Minibinder mutations against a Brucella TnsA endonuclease N-terminal domain-containing protein

Target sequence: MIDPFRLRLVNFESLLERQWATVFIARSDLKEIREQQSCTYFGNRRHTFDFIVEQLDGTRVAYAVKYEEDVTPELEDILKDIASEHGSLVADEFRILTEKDLNLIQLNNARHILDCALDFDFEAQSMVEQYLNDAPRYLCLQQIADDTGLGSDGYRAAVAMIFSRKLRANNTERLSGSVLVENTFKKAA

Starting binder sequence: MSEREERRERGNAMIYEMVREGATIEEIYEAMKEFLEESGALSDGFEDQFEDFSDRELPLLVEELAS

In silico complex, binder last:
Amino acid sequence: MIDPFRLRLVNFESLLERQWATVFIARSDLKEIREQQSCTYFGNRRHTFDFIVEQLDGTRVAYAVKYEEDVTPELEDILKDIASEHGSLVADEFRILTEKDLNLIQLNNARHILDCALDFDFEAQSMVEQYLNDAPRYLCLQQIADDTGLGSDGYRAAVAMIFSRKLRANNTERLSGSVLVENTFKKAA
Amino acid sequence: MSEREERRERGNAMIYEMVREGATIEEIYEAMKEFLEESGALSDGFEDQFEDFSDRELPLLVEELAS
């Protein structure tokens, strides 16, 4: 499993955990992801969160990943107990993620972003960066492809730059040329 | 296949092979710099671009090839 954010060589126990890891890794609005984070509570009891995620605003969320059929009142009580004992020492929020929380748009976009990120094109990215210095705050991906003259290479470079946090997508629709992205390239701001 | 597409594919193959063989970050940097110079594609921003690459994309590739 891929770990660009400190997701080390962790063998995930389920397909669902791998799917959520993919979604988190591809997000550009997260500051840090830590996997398999254990804490101790009520003396000697232990719980391991699948992820603790820090958002750009500093909010930390600890996630237990379970198929919905495996969510129990005991698990919910464990999260409540940890929150009450530790307050914000472990995380600011504690949540359960299931397959019901995972949508295909989010997952497909994550896979597309990572695929483009692993298809390196420094030449195209340099041209897109130069273009973004004077580009609008919001623009569609096809506009980048057209205005750089790179066509599909420019599209793929722009998608890869979502991974590198130079562009930001809101994940409300499947990525395509018509999708609006925010120009977050630091020189353009 | 266009000349630009062939360059991209060769550059990717070089990086993937270097990572498989355990090349250091400095070795990858120098190889990529030389590759881009030979193609006329080296930009003034390459050092910053490579720093970003080494922080995010390169670890991603390392984990992908290790799995």

The binder's three helices meet a site with a hydrophobic stretch (target L118, F120, F122 and F163), an acidic patch (target D119, D121, E123 and D153) and a basic edge (target R165 and K166). All structures and binding effects here are computed, not measured. Each mutant is made from and compared with the baseline, the best design so far, initially the starting binder.

1. R4Q+D52S gives a large predicted loss. In the baseline, binder R4 on helix 1 forms salt bridges with target D121, E123 and D153, while binder D52 on helix 3 pairs with target K166. Both charges are removed and the mutant has no reliable placement, so the loss cannot be assigned to either.

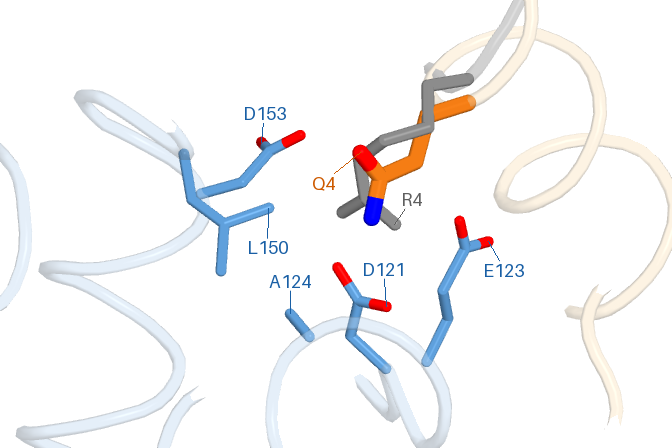
R4Q overlaid on the baseline pose near target D121, E123 and D153, with the old side chain gray, the new one orange and target residues blue. Each close-up shows one of several predicted models, with close polar atoms joined by dashes; only those that persist from model to model count as bonds in the text.

2. R4E+R56N sends computed binding sharply down, leaving the pose uncertain. Glutamate would face the acidic patch, probably with repulsion. Asparagine also shortens binder R56 on helix 3, which lies against target F5 and F163 and hydrogen-bonds to the F163 backbone.

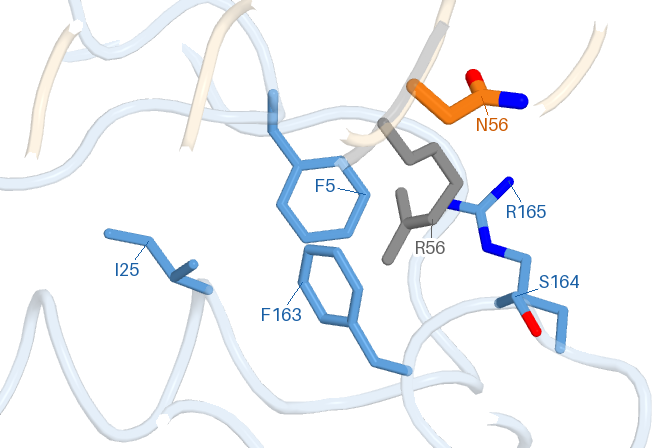
R56N overlaid on the baseline pose near target F5, F163 and R165.

3. R4K+E57M produces a large predicted loss, with no dependable pose. Lysine keeps the charge but lacks arginine's broad hydrogen-bonding head. Methionine replaces a helix 3 glutamate that rests on target A117, F120 and F163. Either change could be responsible.

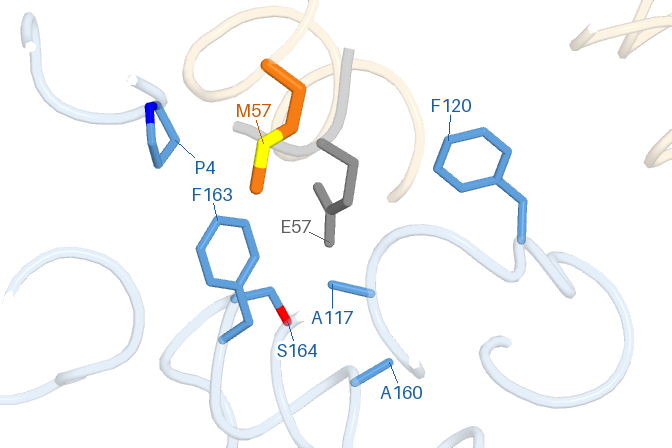
E57M overlaid on the baseline pose near target A117, F120 and F163.

4. With E57Y, computed binding goes far down. Tyrosine keeps only target F163 of the glutamate's three partners. Binder Q49 picks up target Q125 and S126, but binder L36, L60 and L61 lose target F122, F163 and L118, respectively. The ring may fit poorly enough to disturb the surrounding packing.

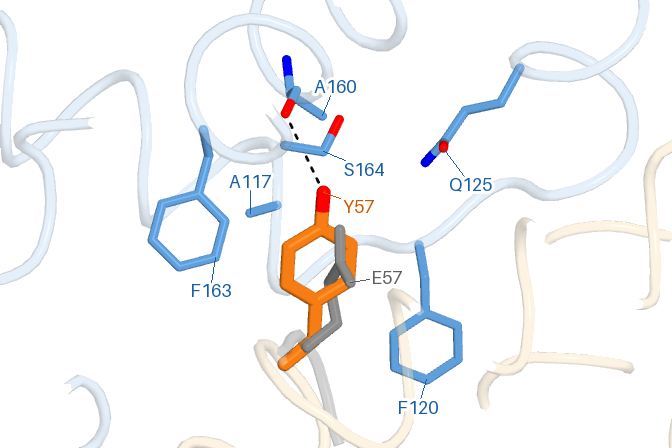
E57Y beside target A117, F120 and F163.

5. R8H+E64D brings a large predicted loss. On helix 1, histidine exchanges the arginine's salt bridges with target D119 and D153 for a hydrogen bond to the D119 backbone. On helix 3, the shorter aspartate no longer reaches target L118. The binder shifts, losing backbone hydrogen bonds to target F120 and F122, and both mutations may contribute.

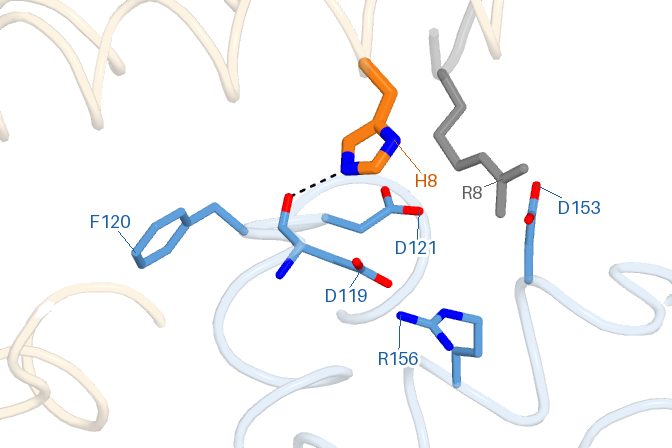
R8H beside target D119, D121 and D153.

6. I15V+F53M lowers computed binding greatly. Binder position 15 on helix 1 still touches target F120, and position 53 on helix 3 still touches F120 and F122. However, binder L36 loses target F122 and binder L61 loses target L118. A smaller branched side chain and a missing ring plausibly loosen the hydrophobic cluster.

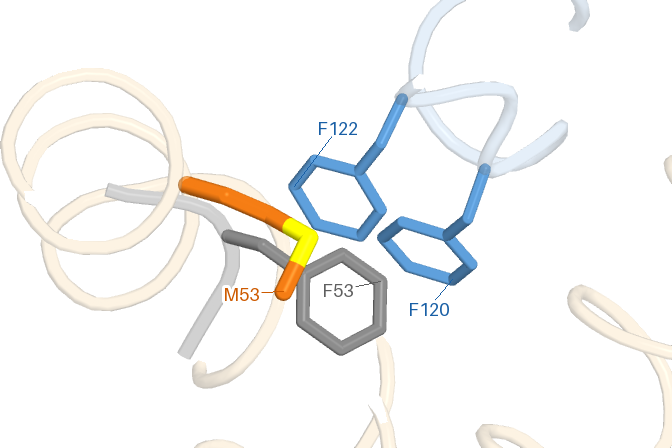
F53M beside target F120 and F122.

7. R7H+L61I results in a large predicted loss and an unresolved binding position. Mostly neutral histidine is a poor substitute for the helix 1 arginine that pairs with target E123. Isoleucine changes the branching where binder L61 meets target L118 and F120. Their separate effects are unknown.

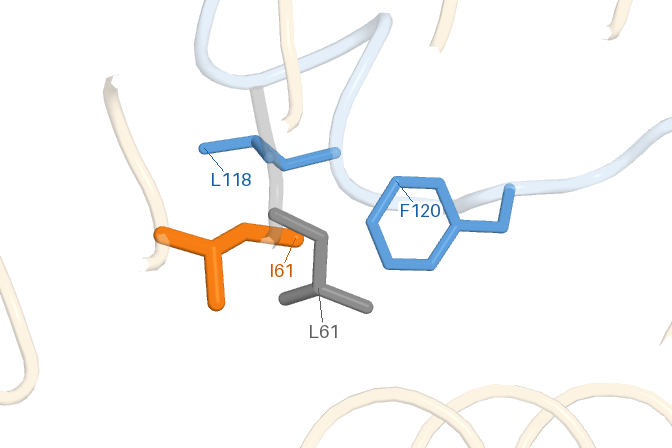
L61I beside target L118 and F120.

8. Under N12I+L36V, computed binding falls steeply and no convincing pose emerges. Binder N12 on helix 1 hydrogen-bonds to target D119 and the F120 backbone, which an isoleucine side chain cannot do. Valine shortens the helix 2 leucine that reaches target F122. The loss could be polar, hydrophobic or both.

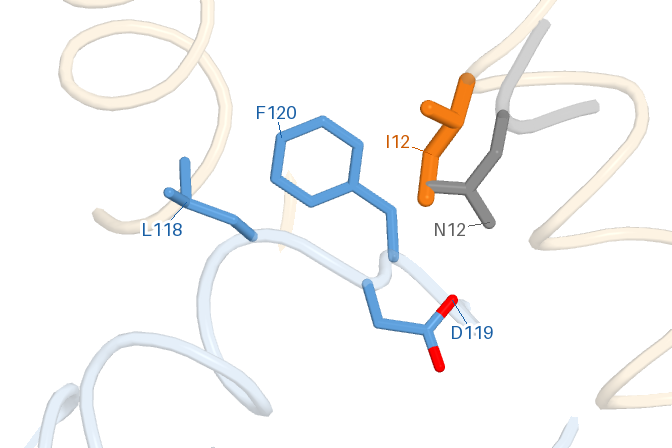
N12I overlaid on the baseline pose near target D119 and F120.

9. D52T gives a predicted gain and becomes the baseline. Threonine gives up the salt bridge with target K166 but still lies against that residue and adds target S164. The hydrogen bond to target S126 passes from binder S43 to the backbone of binder A41, and binder E57 loses target A117. Close fit appears to matter more than charge at position 52.

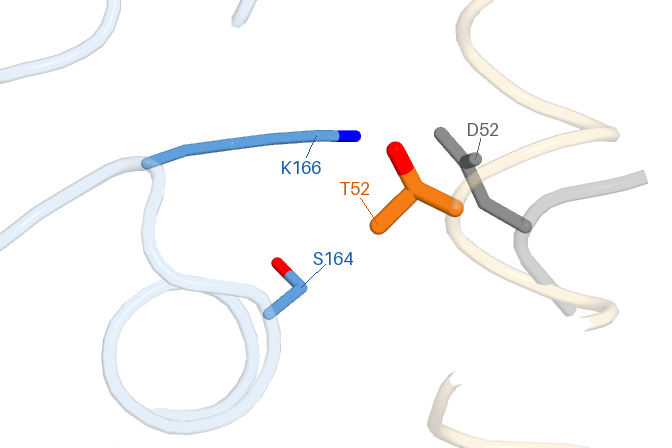
D52T beside target S164 and K166.

10. L60F+A66S leads to a large predicted loss. On helix 3, phenylalanine keeps target L118 and reaches I25 and L114, but gives up F163. Binder L61 and Y64's predecessor are not spared: both lose target L118. Position 66 makes no lasting target contact before or after, so crowding by the ring is the likelier cause, though it is not tested alone.

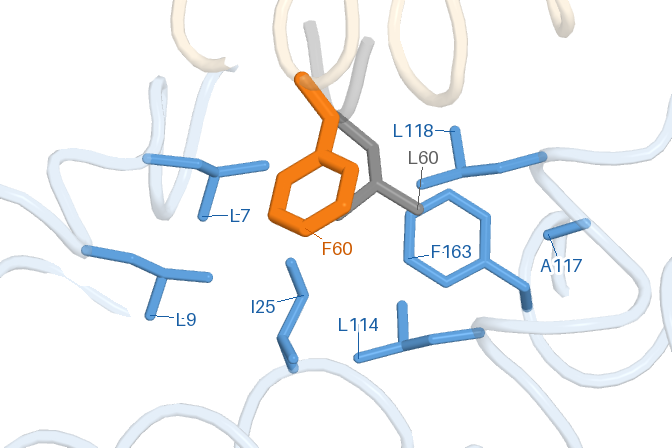
L60F beside target I25, L114, L118 and F163.

11. T52Y+R56E drives computed binding far down, and the binder adopts a different pose. Tyrosine lies against target R165 instead of S164 and K166. Glutamate might seem a better neighbor for R165, but it holds no stable target contact and loses the arginine's hydrogen bond and packing with target F163.

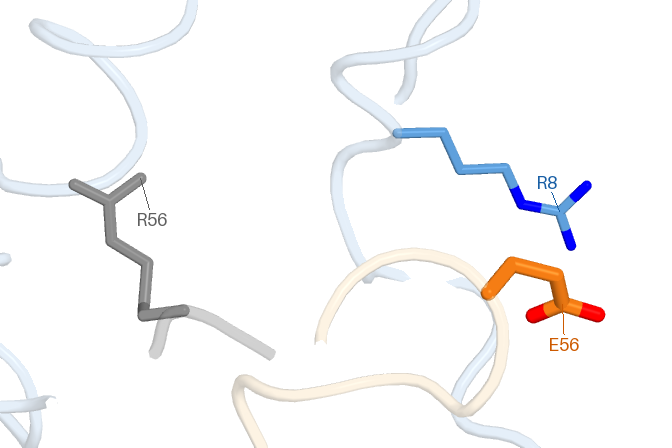
R56E near target R8, with the old binder overlaid on the new pose.

12. E57Y, now with T52 present, gives a large predicted loss. The glutamate it replaces rests on target F120 and F163, and the mutant cannot be placed with confidence. Tyrosine therefore fares badly on both backgrounds, despite the aromatic surroundings.

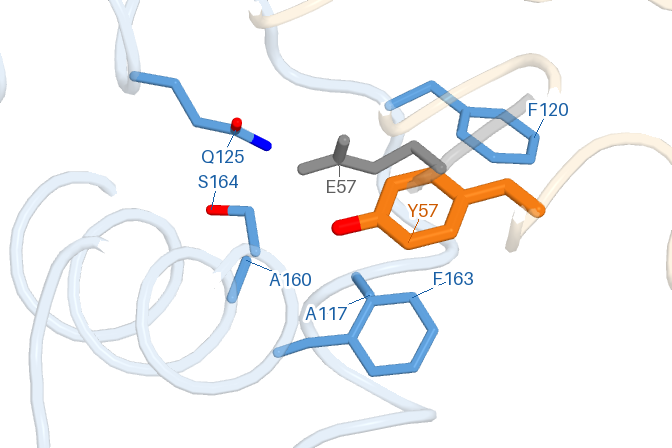
E57Y near target F120 and F163.

13. With R56N alone, computed binding drops heavily. Asparagine still touches target F163 but loses the backbone hydrogen bond and the contact with target R165. Binder N12 regains target D119, while binder L61 and E64 lose target L118. Arginine's reach and hydrogen bond seem to outweigh the cost of a nearby positive charge.

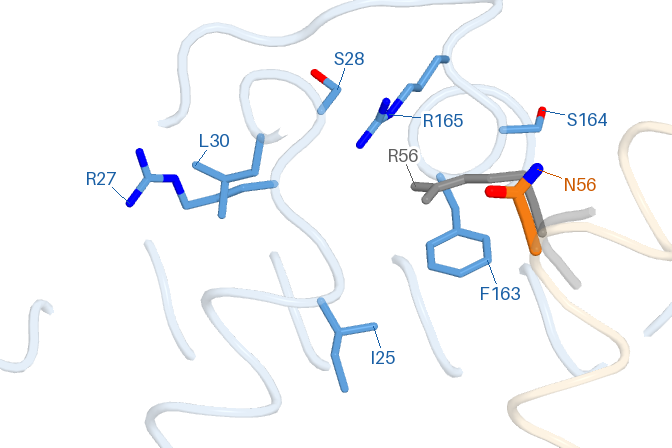
R56N beside target F163, S164 and R165.

14. F53L causes a large predicted loss. Leucine keeps target F120 but not F122, and the pose shifts. Binder F46 and Q49 now touch target F122, while binder R4 loses its salt bridge with target E123 and binder T52 loses target K166. Together with mutant 6, this suggests that the aromatic ring helps seat the binder on both phenylalanines.

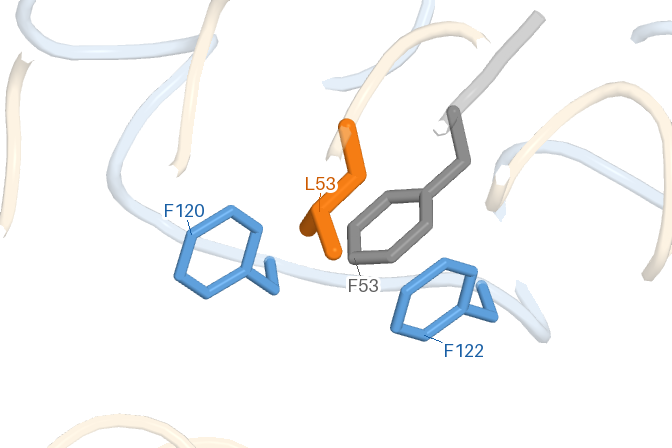
F53L beside target F120 and F122.

15. T52N+E64Y raises computed binding and is carried forward as the baseline. Asparagine hydrogen-bonds to the backbone of target S164 and stays against K166. Tyrosine offers target L118 a broader nonpolar face than glutamate does. Binder F35 adds target F122 and binder R56 adds target S164, though binder Q49 loses its hydrogen bond to the F122 backbone. The gain belongs to the pair, as neither mutation is tested alone.

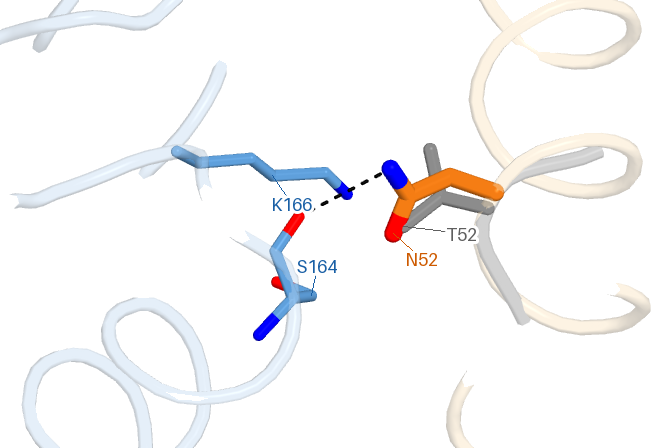
T52N beside target S164 and K166.

16. R4M gives a predicted loss, milder than the others. Methionine keeps target L150 and packs against E123 and A124, but all three salt bridges disappear. Nonpolar contact seems to compensate only partly for arginine's pairing with the acidic patch.

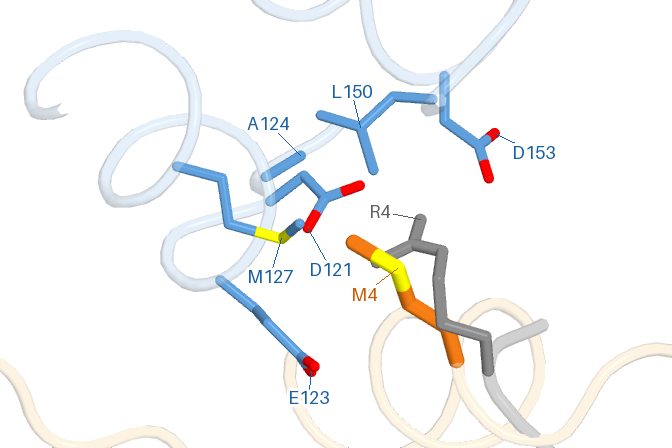
R4M beside target D121, E123, A124, L150 and D153.

The best design is mutant 15, which differs from the start by D52N+E64Y. It shows a large predicted gain overall, and its interface is modelled with confidence.

Final binder sequence: MSEREERRERGNAMIYEMVREGATIEEIYEAMKEFLEESGALSDGFEDQFENFSDRELPLLVEYLAS

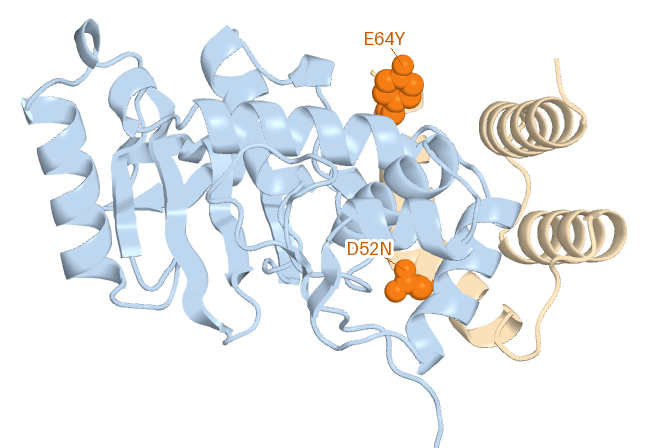
The final complex, with the target pale blue, the binder pale orange and the D52N and E64Y side chains as orange spheres.

The predictions favor a closely fitted hydrophobic center. Binder F53 spans target F120 and F122, supported by binder I15, Y16, M32, F35 and L36, while binder L60, L61 and Y64 cover target L118. Around this center, they favor arginine at binder 4 for the acidic patch, arginine at 56 for the target F163 backbone, and glutamate at 57. Binder R7, R8 and N12 supply further polar contacts, although their replacements are tested only in pairs. Position 52 does well with a compact, neutral polar side chain, threonine or asparagine, beside target S164 and K166.

The predictions argue against removing the charge at binder 4, shortening 56, replacing the ring at 53 or placing tyrosine at 57. Less directly, they also disfavor aromatic bulk at 52 or 60 and a shorter side chain at 64.